Scientist: The target is a TrkA-C domain-containing protein from Halobacteria.

Target sequence: MKVFETQLPGVGRRYQVSFPDGGTFTIVVHNDGSRKVFWRDDPDGDSEELFTAGERDAQKLAEIFEGVFFEPVADDLDDALSGARVKWVAIPDDSPVVGQTIGDVGIRTRTGISILAIERADQIIANPTPETQLLADDVIVVVGEDDAHQELDTLLSRS

Starting minibinder: RDREDILDLLYEVRDEFLDAIEQLEESDDNAPVVWVGPFENADGEVFPYLAIVYYDEDNEVFYLYLVLLGMDPVVFFYRRRQ

A model of the two together, with the target as the first chain:
Amino acid sequence: MKVFETQLPGVGRRYQVSFPDGGTFTIVVHNDGSRKVFWRDDPDGDSEELFTAGERDAQKLAEIFEGVFFEPVADDLDDALSGARVKWVAIPDDSPVVGQTIGDVGIRTRTGISILAIERADQIIANPTPETQLLADDVIVVVGEDDAHQELDTLLSRS
Amino acid sequence: RDREDILDLLYEVRDEFLDAIEQLEESDDNAPVVWVGPFENADGEVFPYLAIVYYDEDNEVFYLYLVLLGMDPVVFFYRRRQ
Repeated sequence: MKVFETQLPGVGRRYQVSFPDGGTFTIVVHNDGSRKVFWRDDPDGDSEELFTAGERDAQKLAEIFEGVFFEPVADDLDDALSGARVKWVAIPDDSPVVGQTIGDVGIRTRTGISILAIERADQIIANPTPETQLLADDVIVVVGEDDAHQELDTLLSRS
Repeated sequence: RDREDILDLLYEVRDEFLDAIEQLEESDDNAPVVWVGPFENADGEVFPYLAIVYYDEDNEVFYLYLVLLGMDPVVFFYRRRQ
């Protein structure tokens, strides 16, 4: 399989894919994001337009060729599913956990919550270890069931 | 502006997202897949990002959480189409 790319000024880019059996598959990616797809059986023959796809449809087609196709359930930033089991939780300045390690507090054992990451100042600590200290103003990224989140909120607060 | 950056980030992490889905489908414990990396916006500014892929077995939905440091997290919901 050979691939040739050509810039088409004012229009977009053209990709020509030649297969060993003599067929040529052509995709023109236009500047507006549309893709026109053509096929030619014979090097000397005319190309036939097969279809046109928008950018979103092109992404779905790529997923199918890779063997994976997923449909988004929702694409709104404020979707009602925002109550999912992953939450961002700020550690209060006066929290009893400040200065302790994750392991010392025993967060998973006491609540069922797993800490996935810590946002601290200008960095993110992914997959923190039990030796990682919890500091004031940390924002921990956590996963767990709804009741575990309630138990975590209690654990982080002074009652 | 922030919405455009997060959508650009979504495009950049697409392969990692697909790999994470494969890891979750092969996993016995359904542990979320988590990673960090740099993102450069159109203005040349570089921000750390956090990505999390989580599979909700009850609803049969994959969540992709993306956050650029200093911005609100964004969640995308995906399900495998049969």

Colleague: All structures and effects on binding here come from computed models and their scoring, not from measurement.

Scientist: What does V67R do in the binder's third strand?

Colleague: Predicted affinity rises, and this variant becomes the current lead. Valine rests against target W88. Arginine keeps that contact and reaches target E119 to form a salt bridge, which probably explains the gain, though the binder also shifts position.

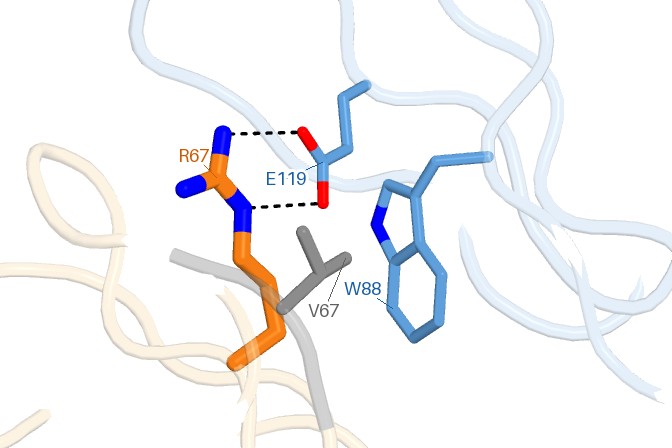
V67R beside target W88 and E119, with the old side chain gray, the new one orange and target residues blue. Dashes in these pictures mark polar contacts in a single prediction; only those that persist from model to model count as bonds in the text.

Scientist: And adding Y54I and Y65I, in strands 2 and 3?

Colleague: The pair is superior by the score and is kept. Y54 grazes target R85, whereas I54 grazes A84, V86 and V143. I65 retains the tyrosine's contacts with target V86 and W88 and adds L81. The binder shifts, and its R14 gains a salt bridge to target E66. Smaller nonpolar side chains may fit this hydrophobic patch better, but neither replacement can be credited alone.

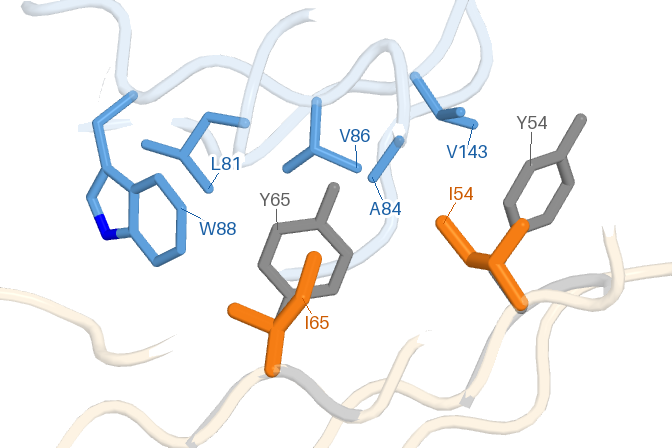
Y54I and Y65I near target L81, A84, V86, W88 and V143, with the old binder overlaid on the new pose.

Scientist: What about L10M in helix 1 with I52R in strand 2?

Colleague: Predicted affinity falls sharply, so both are dropped. In the current lead, L10 touches target F70 and I52 touches target L116. The variant cannot be placed reliably, so its contacts are unknown. Burying a charge against leucine is a plausible cause, although the methionine may contribute.

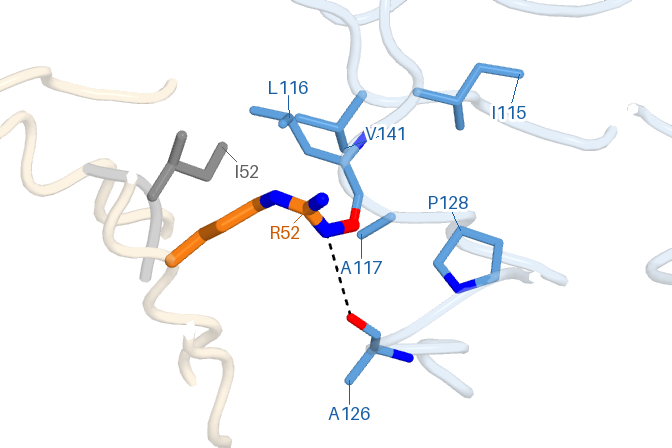
I52R among target L116, A117 and V141.

Scientist: How does Y49F fare in strand 2?

Colleague: It is predicted to be harmless, but offers no gain and isn't kept. Either ring only brushes target I124, so the hydroxyl seems dispensable.

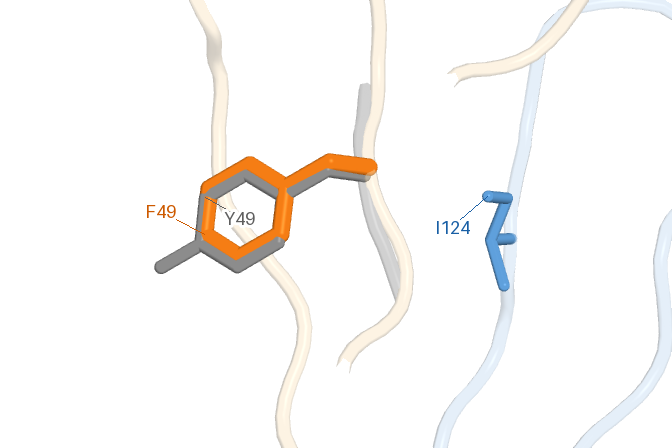
Y49F next to target I124.

Scientist: And L18F, in helix 1?

Colleague: Predicted affinity holds steady, and leucine stays. Both side chains lie against target V68, and the larger ring finds no additional partner.

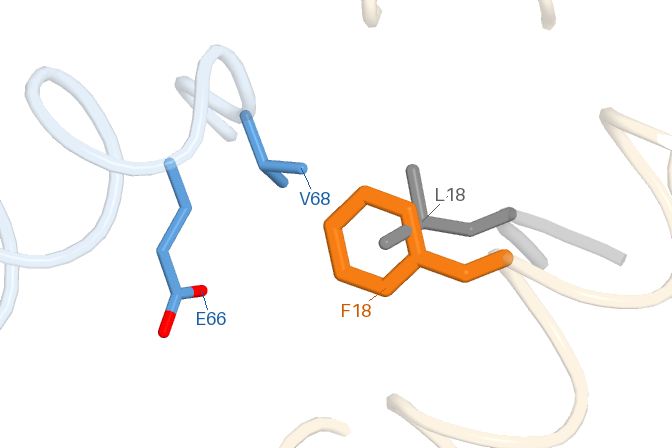
L18F near target E66 and V68.

Scientist: What happens with V34Y in strand 1?

Colleague: The variant is level by the score, so valine remains. Valine contacts target L116, and its backbone hydrogen-bonds to N127. Tyrosine touches both and also bonds to N127. Elsewhere, contacts are gained and lost, perhaps cancelling out.

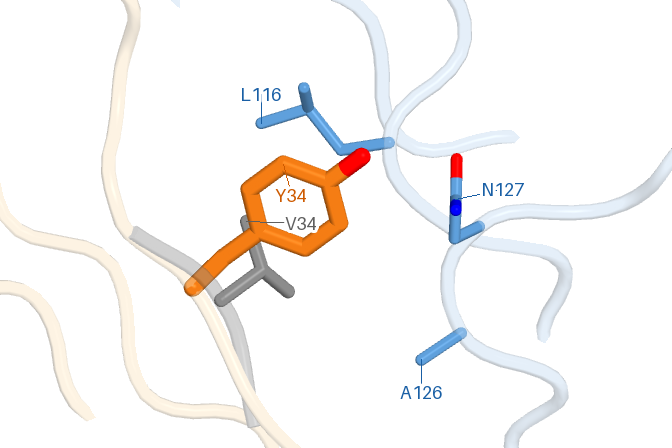
V34Y with target L116, A126 and N127.

Scientist: What does Y11R do in helix 1?

Colleague: Predicted affinity hardly moves, and the current lead stands. Arginine sits more fully against target Q59 than tyrosine does, but forms no salt bridge, and binder I65 loses touch with target W88.

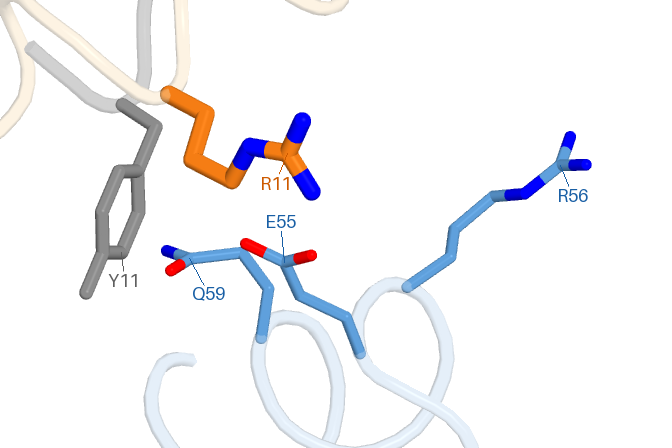
Y11R near target E55, R56 and Q59.

Scientist: How about R14F in that helix, with R67H in strand 3?

Colleague: Together they are predicted to be harmless, though neither is adopted. F14 keeps target E63 but trades F70 and the E66 salt bridge for K60 and F69. H67 gives up the salt bridge to target E119 and hydrogen-bonds to both E119 and W88. The binder repositions, so new contacts may offset the lost charge pairs.

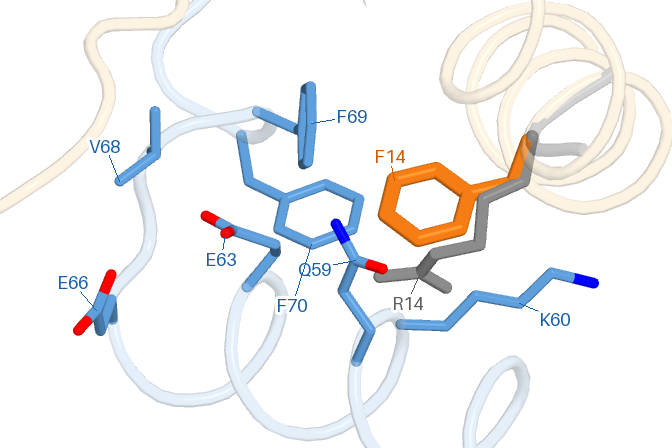
R14F among target K60, E63, E66, F69 and F70.

Scientist: And P48I, in strand 2?

Colleague: It roughly ties by the score, so proline stays. Both residues meet target I124, suggesting that either nonpolar side chain serves.

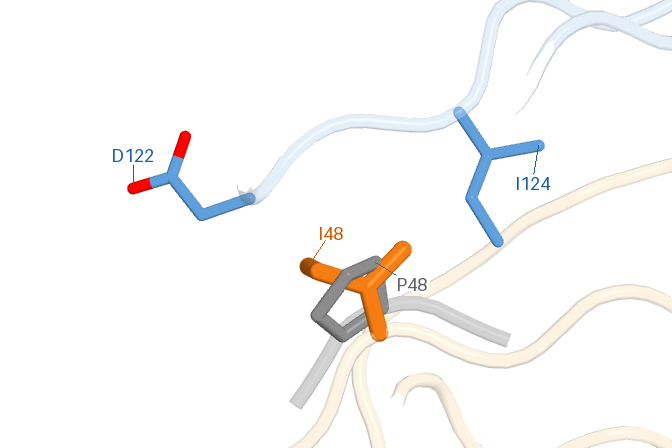
P48I beside target D122 and I124.

Scientist: What of R81V, in the binder's tail?

Colleague: Predicted affinity is essentially unchanged, and arginine is retained. Valine leans on target F69 just as arginine does, so the positive charge appears unimportant.

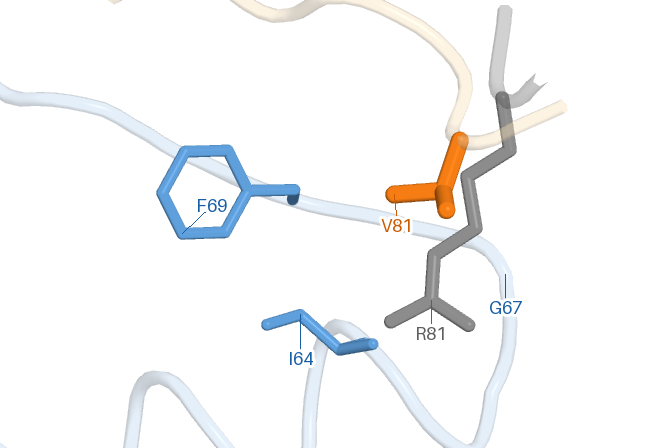
R81V near target I64, G67 and F69.

Scientist: What does Y78P do in strand 4?

Colleague: It is predicted to be helpful and joins the current lead. Tyrosine contacts target V68, whereas proline settles against F70. Binder L18 and L64 also reach that ring, and binder Y63 gains a hydrogen bond to the backbone of target G83. In exchange, binder F17 and I65 lose target F70 and W88, respectively. Proline often disrupts strands because it lacks an amide hydrogen, but here the backbone bonds to the target come from its neighbors, F77 and R79. Its compact ring may allow a closer fit around target F70.

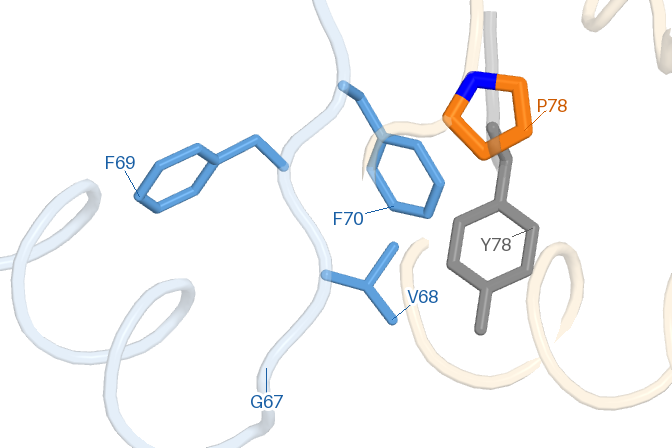
Y78P alongside target V68, F69 and F70.

Scientist: From there, what about R67K in strand 3 and R79K in strand 4?

Colleague: The variant is neither superior nor inferior by the score, so both arginines stay. K67 preserves the contact with target W88 and the salt bridge to E119. K79 keeps the backbone bond to target F69 and the contact with E71, and also rests on F69. Lysine, likewise long and positive, seems to do the same jobs.

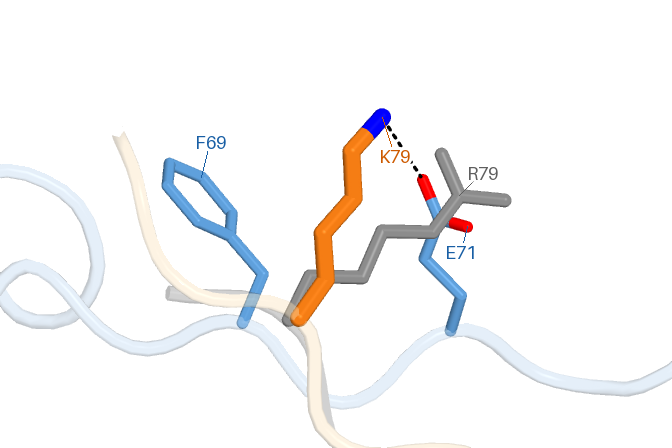
R79K with target F69 and E71.

Scientist: And R81D in the tail?

Colleague: The charge reversal is predicted to be harmless, but isn't carried forward. R81 now touches target G67. Aspartate adds a backbone hydrogen bond there, and binder R79 gains a salt bridge to target E71. The contacts don't explain why these additions bring no benefit.

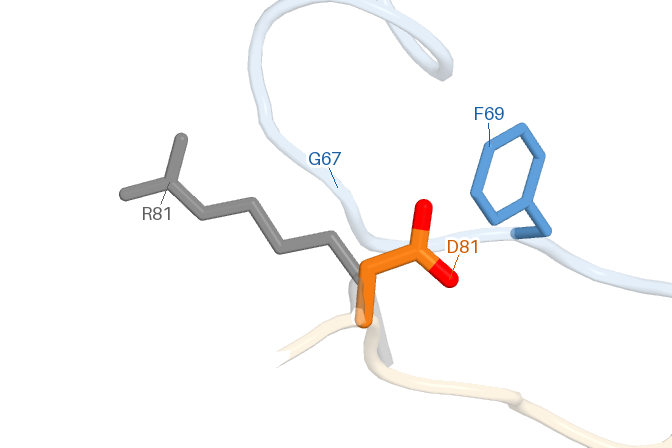
R81D near target G67 and F69.

Scientist: How do D56T in strand 2 and R79W in strand 4 fare?

Colleague: They are predicted to be very harmful and are discarded. D56 only skims target G83, while R79 pairs its backbone with target F69 and touches E71. The variant has no dependable modelled position. Bulky tryptophan might disturb the strand pairing, but losing the aspartate could also matter.

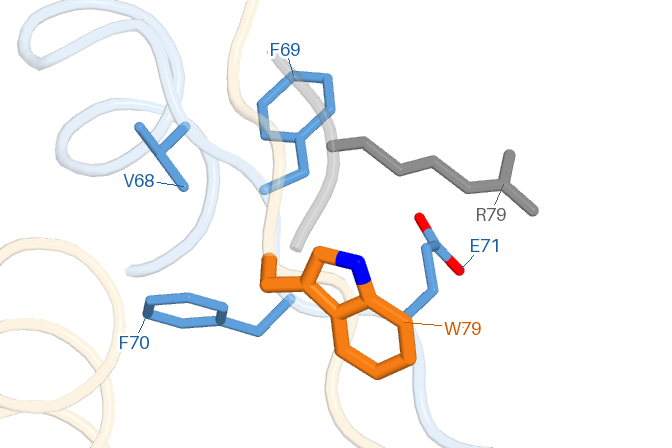
R79W near target F69, F70 and E71, with the variant overlaid on the earlier design's pose.

Scientist: What about L18M in helix 1 with R81Y in the tail?

Colleague: Predicted affinity stays about the same, as does the choice of lead. Methionine keeps leucine's contacts with target V68 and F70. Where arginine touches only target G67, tyrosine also reaches E63, I64 and F69, hydrogen-bonds to K60 and forms a backbone bond with G67. Extra contacts at the tail again seem to count for little.

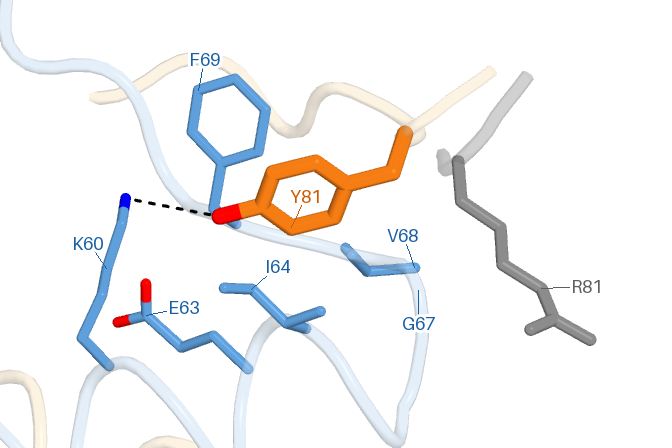
R81Y among target K60, E63, I64, G67 and F69.

Scientist: Which design is best overall?

Colleague: The one carrying V67R, Y54I, Y65I and Y78P, which is far superior to the start by the score.

Its sequence: RDREDILDLLYEVRDEFLDAIEQLEESDDNAPVVWVGPFENADGEVFPYLAIVIYDEDNEVFYLILRLLGMDPVVFFPRRRQ

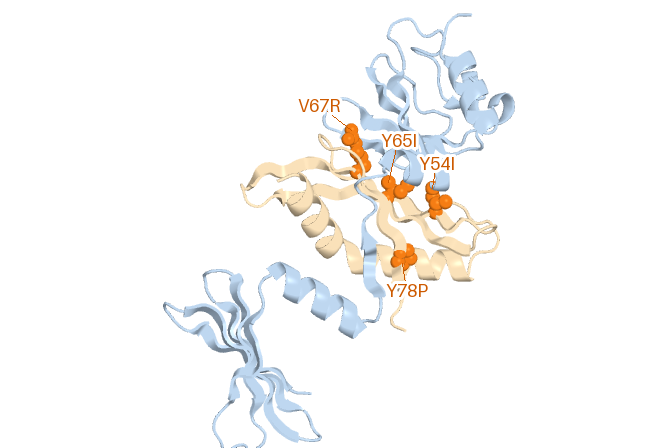
The final complex, with the target pale blue, the binder pale orange and side chains that differ from the start as orange spheres.

Scientist: So what does this target want from a binder?

Colleague: The predictions favor a paired strand flanked by hydrophobic packing. Binder V75, F77 and R79 form backbone bonds with target V73, E71 and F69. Leucines 10, 18 and 64 and a compact proline at 78 gather around target F70. Binder V34, V36, L50 and I52 cover the patch around target L116 and I124, and isoleucines at 54 and 65, taken together, are preferred to tyrosines near target V86.

At binder position 67, the predictions favor a side chain that touches target W88 and bonds to E119. Arginine does so, as do lysine and histidine in paired replacements. Binder R14 pairs with target E66 but appears replaceable, and positions 11, 18, 48, 49 and especially 81 tolerate the replacements tried.

The likeliest things to avoid are a charge at 52 and a bulky ring at 79, though each is seen only alongside a second replacement.